User: Which surface of bacterial threonine--tRNA ligase does this minibinder cover?

Target: MIHRACFGSIERFIGIIIENFAGAFPLWLAPVQLEILPVNKVHNEHAKKLEEQLEELGIRCEVDTREEKLGYRLREAQMNKIPYSLVIGDKECEENTITYRKYATKEQITISYDEFVKKILHEIKTKELLVK

Starting binder: SREERRRRRRRRARREREEDDGGSEEKLEARLREYEEHTKILAKLIRLVRKRPDLDPDTKRRLIERLEEMAEFYAEEIERLRRRLERRRRRRQ

Expert: It covers a largely hydrophobic patch, including target I10, I14, I17, F21, F25, W28, L29 and P31, bordered by charged residues such as E55, E56, R60 and E62. Binder helices 2 and 3 lie over the patch, while helix 1 offers arginines to the acidic edge. All structures and binding changes here are computed, with none measured in the lab.

User: Does the K27T mutant show enhanced predicted affinity over the starting design?

Expert: Yes, enhanced, so it becomes the running best. In helix 2, K27 forms a salt bridge and a backbone hydrogen bond with target E56, whereas threonine has no lasting contact. Binder T59 also leaves target F21, so the contacts don't explain the gain.

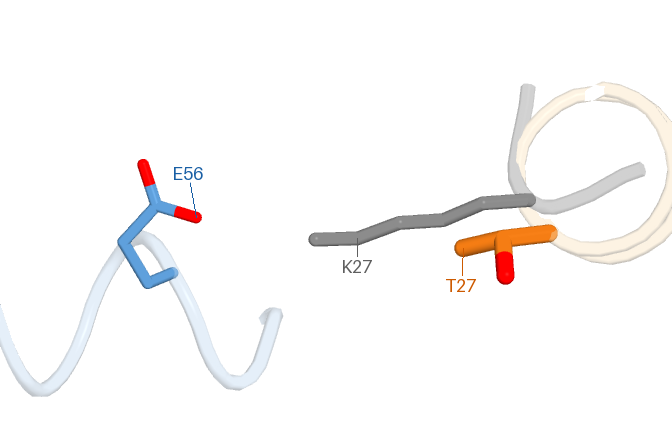
K27T near target E56, with the old side chain gray, the new one orange and target residues blue. Here and below, any dashes link polar atoms that lie close in one sampled model; the discussion ignores those that don't recur across predictions.

User: Does E3R/L48K/T59K make this a better binder in the predictions?

Expert: Yes, it does, and all three are kept. In helix 2, L48 touches target I10 and I14; lysine keeps I14 and adds a salt bridge to E11. K59 in helix 3 reaches target F21, and R3 in helix 1 grazes target E76. Lysine's long carbon chain and charged tip may suit the patch's rim, but no mutation can be credited alone.

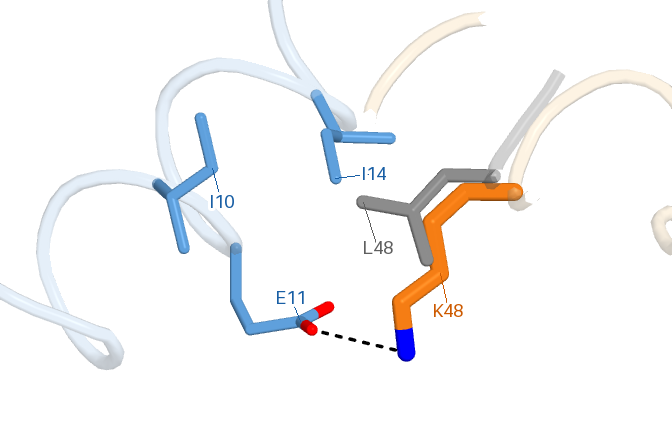
L48K with target I10, E11 and I14.

User: Tell me what H38N does to predicted affinity for the target.

Expert: It lowers it, and H38 stays. In helix 2, both side chains rest against target W28 and L29, but only histidine hydrogen-bonds to the W28 backbone. Losing that bond with no polar replacement may be the cost.

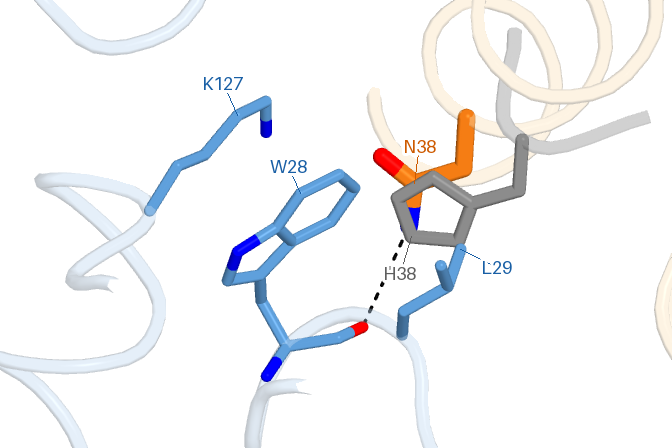
H38N with target W28, L29 and K127.

User: True or false: E4M would cost the binder some predicted binding.

Expert: False; binding is retained at about the same level, and the running best stands. Neither side chain at this helix 1 position engages the target consistently.

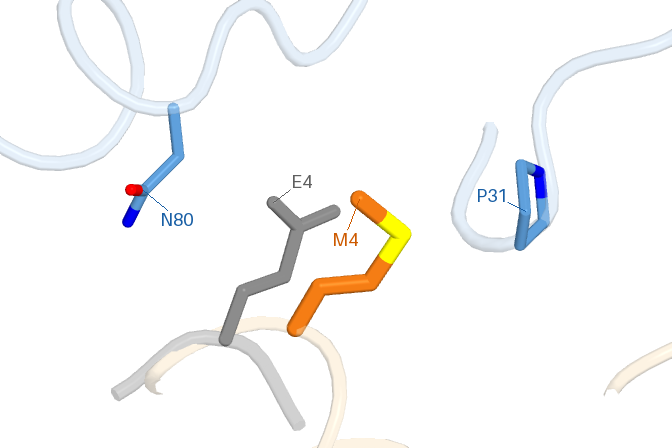
E4M near target P31 and N80.

User: Is R7I/R11Y/H38N expected to show enhanced affinity over the running best?

Expert: Yes, enhanced, and all three carry forward. The binder shifts, and I7 settles against target V32 and N80, where arginine only brushed the surface. Y11 trades a salt bridge with target E62 for contact with V32, R60 and E55, hydrogen-bonding to the last. N38 loses its bond to the target W28 backbone but finds one to K127. Since H38N hurts alone, the helix 1 pair probably drives the gain, perhaps by covering nonpolar surface.

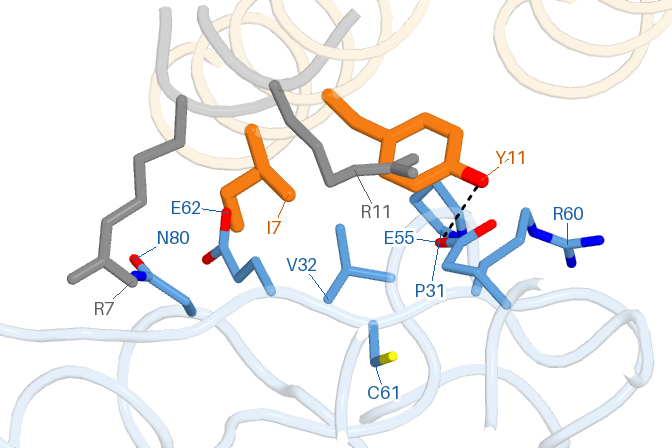
R11Y and R7I with target residues including V32, E55, R60 and N80.

User: Does R31M make it a better binder, as modelled?

Expert: No, it's about the same, so R31 stays. Methionine keeps this helix 2 position against target G58 but drops the salt bridge and backbone hydrogen bond to E55. Those bonds appear dispensable.

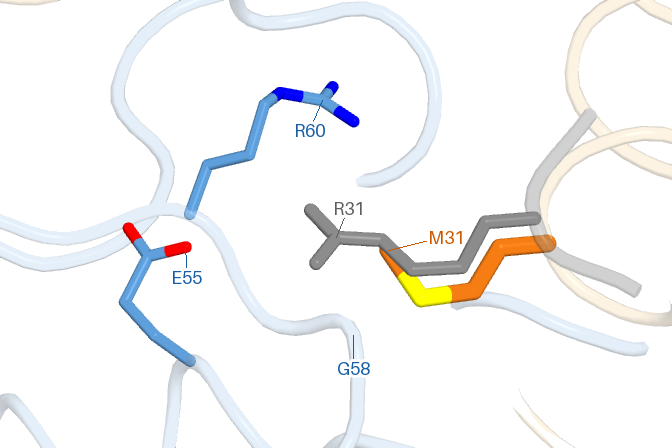
R31M with target E55, G58 and R60.

User: Tell me what E4H/Y11W/L55Q does to computed affinity.

Expert: It lowers it sharply, and none is kept. W11 still touches target V32 and R60 but loses tyrosine's hydrogen bond to E55, and binder R15 loses target E51 and E55. H4 remains peripheral, while Q55, in the loop before helix 3, puts a polar group against target I18. Either the lost bonds or that mismatch could be responsible.

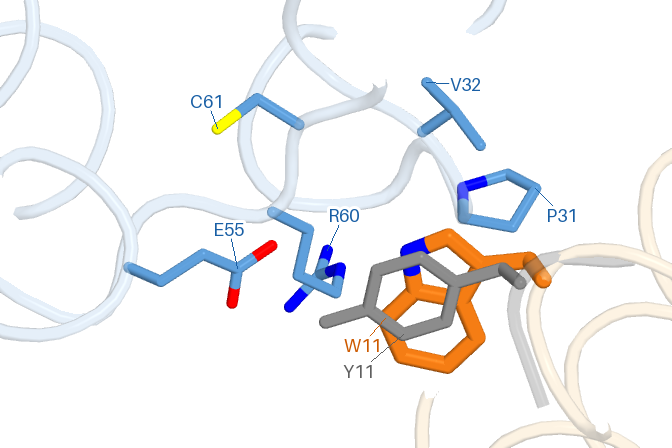
Y11W with target residues including V32, E55 and R60.

User: True or false: R31S would cost some binding in the model.

Expert: False; binding holds about level, and the running best is unchanged. Serine gives up the bonds to target E55 and only skims G58. Together with methionine, this suggests that position 31 is tolerant.

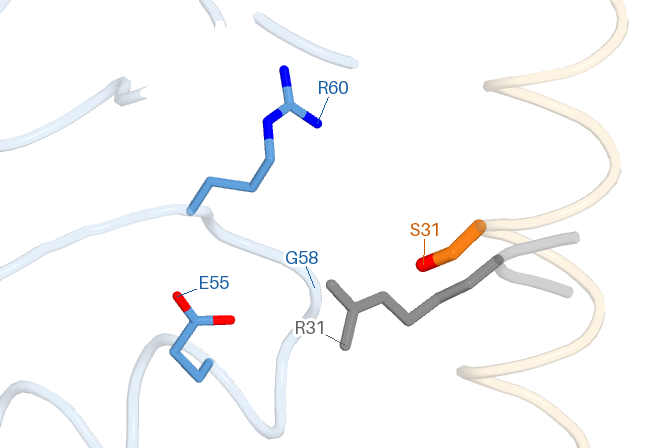
R31S with target E55, G58 and R60.

User: Does R15Q/I41W/K48Q show enhanced predicted affinity?

Expert: No, greatly diminished, so it is dropped. Q15 in helix 1 loses the salt bridges to target E51 and E55, and Q48 loses the one to E11. W41 in helix 2 extends beyond target W28 to I10, F13 and K127. The missing charges may outweigh that wider contact, or tryptophan may be too bulky.

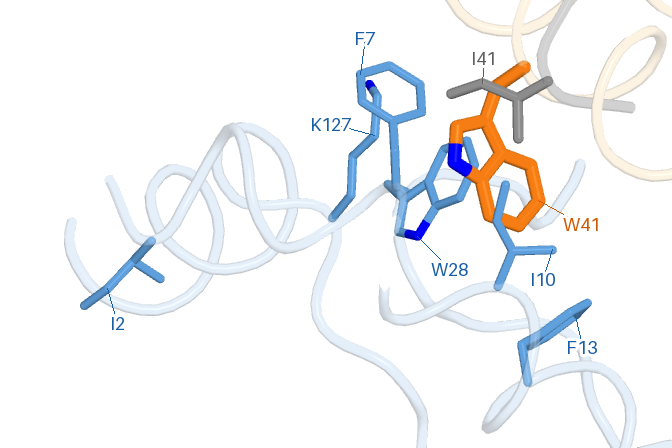
I41W with target residues including I10, F13, W28 and K127.

User: Is L63I predicted to make a better binder?

Expert: No, it's much the same, and L63 stays. From helix 3, either isomer touches target I17, I18 and F21, so this hydrophobic spot seems to accept both shapes.

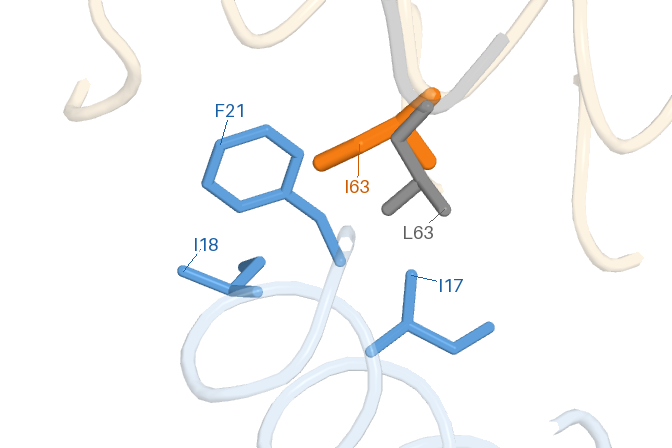
L63I with target I17, I18 and F21.

User: Tell me what A30R does to modelled affinity.

Expert: It raises it, giving a new running best. Alanine in helix 2 makes no stable contact, and arginine just reaches target E56. Binder T27 now meets target E56 too, and binder Y35 meets target R60. Positive charge near the acidic edge may help, though no salt bridge from R30 appears.

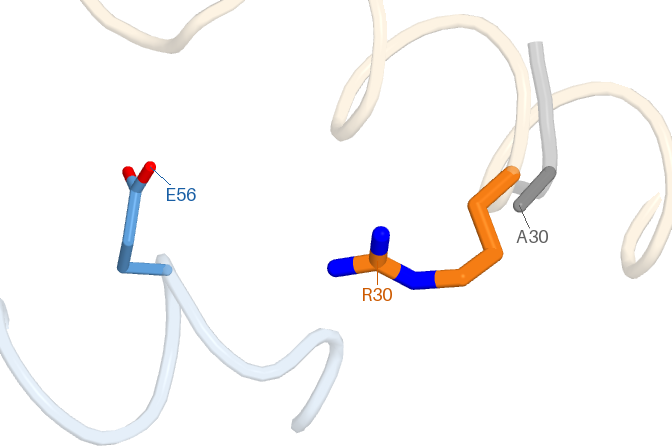
A30R near target E56.

User: True or false: R66Q would cost the binder some of its predicted binding.

Expert: True, much is lost, so R66 stays. From helix 3, arginine hydrogen-bonds to the backbone of target F21 and G23 and lies against F25. Glutamine keeps only the F25 contact. Those loop bonds evidently matter more than any repulsion from nearby target K81.

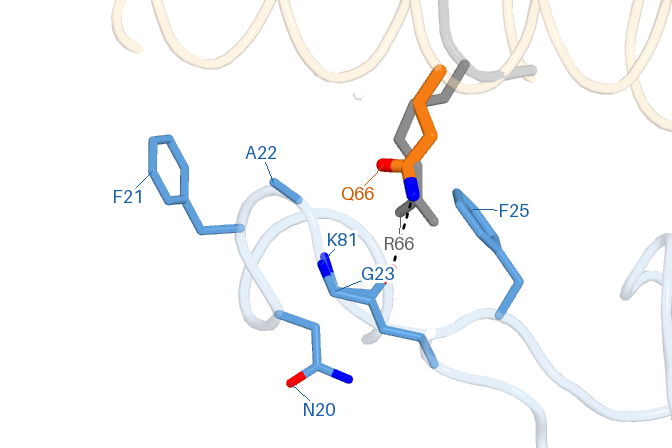
R66Q with target residues including F21, G23, F25 and K81.

User: Does E37D show enhanced computed affinity over the running best?

Expert: No, comparable, and it isn't adopted. Both acids at this helix 2 position make only glancing contact with target K127, and small gains and losses elsewhere have little net effect.

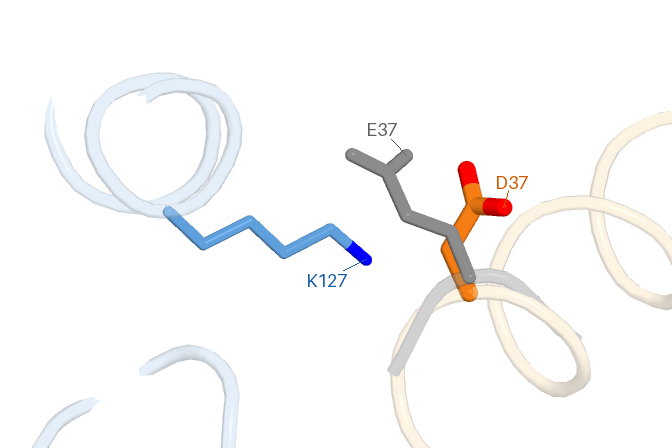
E37D near target K127.

User: Does I7Y/Y11E/K48W make a better binder in the model?

Expert: No, a far worse one, and it is discarded. The complex can't be placed reliably, so the new contacts are unknown. The mutations enlarge the residue beside target V32, put an acid where tyrosine bonds to target E55, and remove the charge paired with target E11. Any could contribute.

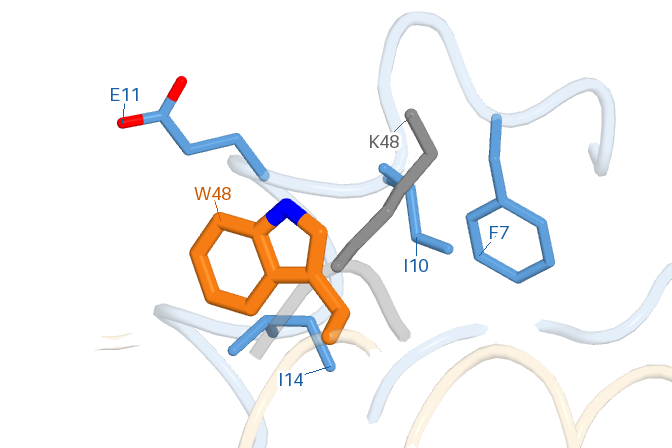
K48W with target F7, I10, E11 and I14.

User: Tell me what R8G/R62L/M70A does to expected affinity.

Expert: It leaves it about unchanged, so the running best stands. G8 in helix 1 loses target P31. In helix 3, L62 loses target F21, and A70 loses L29 while keeping F25 and P31. The binder shifts, with its I7 reaching target P31 and its R10 pairing with target E35, which may compensate.

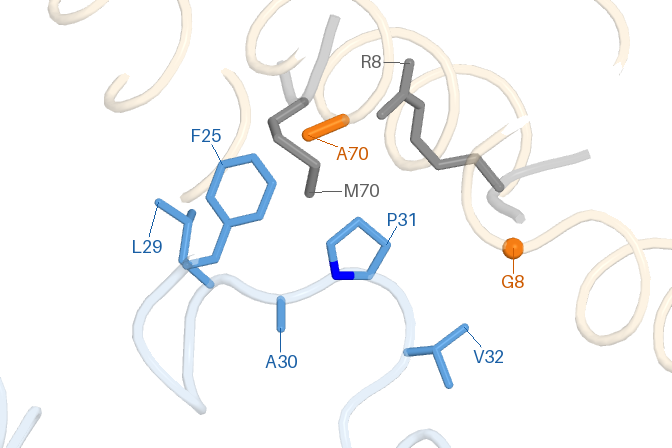
M70A and R8G with target residues including F25, L29, P31 and V32.

User: True or false: E37Q/L55V would cost some predicted binding.

Expert: False; it gains binding, and both are kept. Where glutamate only brushes target K127, Q37 hydrogen-bonds to it and touches V131. Binder I41 also reaches target L130 and V131, while V55 preserves leucine's contact with target I18. The new contacts point toward Q37, though it isn't tested alone.

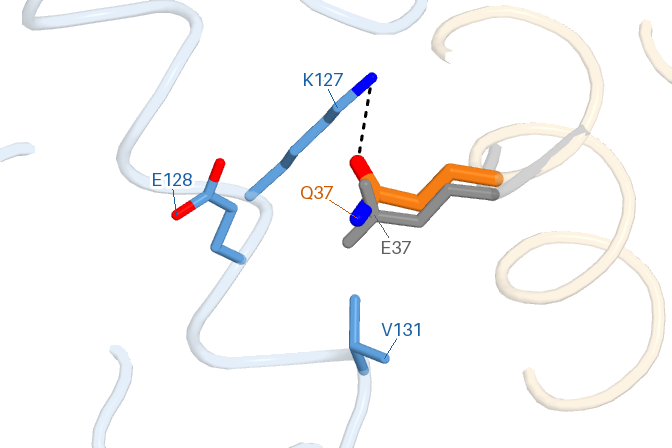
E37Q with target K127, E128 and V131.

User: Is R8M/F73R/Y74R predicted to show enhanced affinity?

Expert: No, severely diminished, with no dependable bound structure, and it is rejected. In the running best, R8 touches target P31. In helix 3, F73 covers target P31 and R60, while Y74 hydrogen-bonds to R60 and the backbone of W28 and L29. Replacing those rings with positive charges beside target R60 is a plausible cause, though the effects aren't separated.

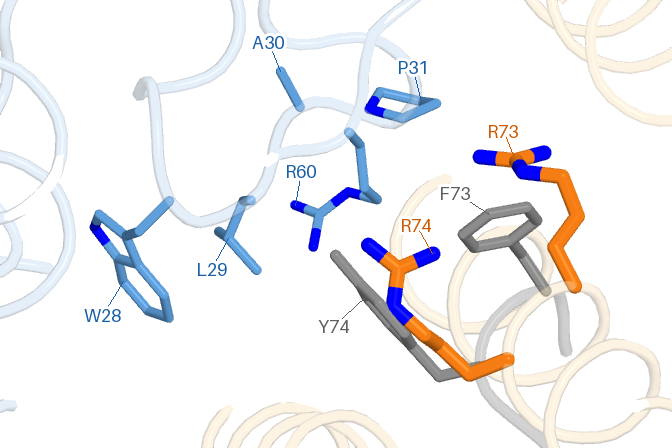
Y74R and F73R with target residues including W28, L29, P31 and R60.

User: Does R3Y/I41M make a better binder, by prediction?

Expert: No, a worse one, so neither is kept. Y3 stays against target M79 and N80 but lacks arginine's hydrogen bond to N80. M41 keeps target W28 and K127 but loses L130 and V131, and binder Q37 loses its bond to target K127. Either site could account for the drop.

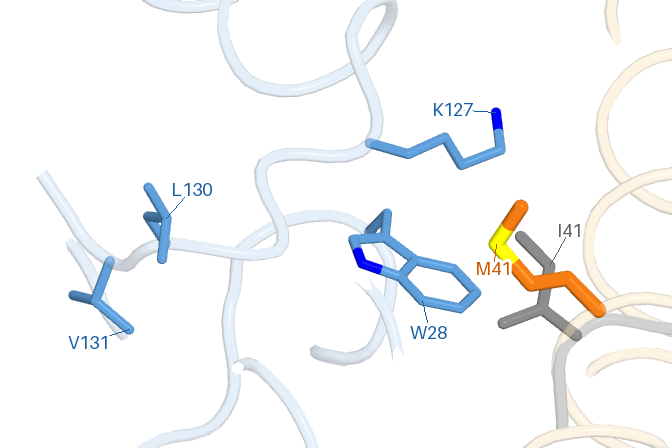
I41M with target W28, K127, L130 and V131.

User: Tell me what R8E does to predicted affinity.

Expert: It lowers it, and R8 stays. Glutamate still touches target P31, but binder R3 loosens its hold on target N80, and binder R14 loses a backbone bond to target C61. Glycine is tolerated here alongside other mutations, so the added negative charge may matter more than the missing arginine.

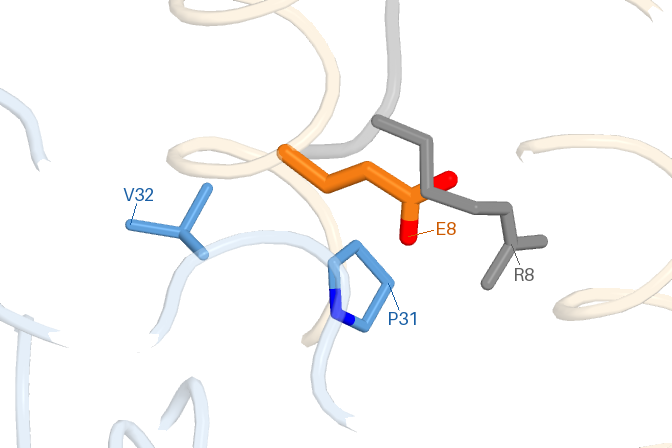
R8E with target P31 and V32.

User: Which design is best overall, and what does this target want?

Expert: The best carries E3R/R7I/R11Y/K27T/A30R/E37Q/H38N/L48K/L55V/T59K. It is predicted to bind far better than the start, with a confidently modelled interface.

Final binder: SRRERRIRRRYRARREREEDDGGSEETLERRLREYEQNTKILAKLIRKVRKRPDVDPDKKRRLIERLEEMAEFYAEEIERLRRRLERRRRRRQ

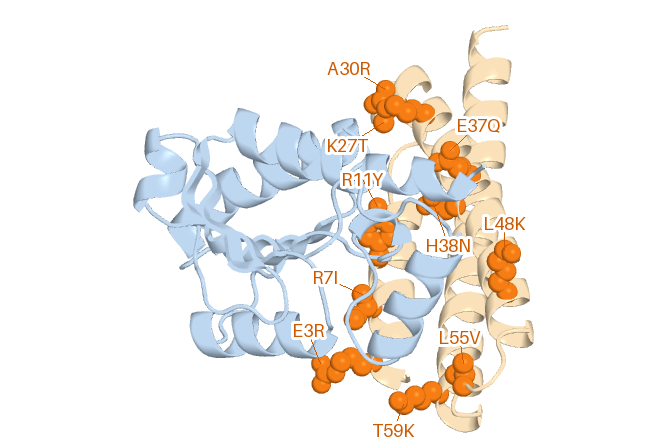
The whole final complex, with the target pale blue, the binder pale orange and side chains that differ from the start as orange spheres.

The predictions favor a hydrophobic center: binder I41, L42 and L45 around target W28 and L29, leucine or isoleucine at 63 against target I17 and I18, and aromatic F73 and Y74 beside target R60. On helix 1, they favor I7 and Y11 over target V32, with the tyrosine hydroxyl reaching E55.

Around that center, they favor positive side chains facing target acids, with binder R15 at E51 and E55, R30 near E56, and K48 at E11. Binder Q37 and N38 supply hydrogen bonds to target K127. The clearest single requirement is binder R66, which holds the backbone of target F21 and G23. Binder position 31 is forgiving.

The predictions disfavor glutamine at binder position 66, glutamate at 8, and H38N without the helix 1 changes. With less certainty, since the mutations come in groups, they also warn against replacing Y11 or I41, removing the charges at 15 and 48, and putting arginines at 73 and 74.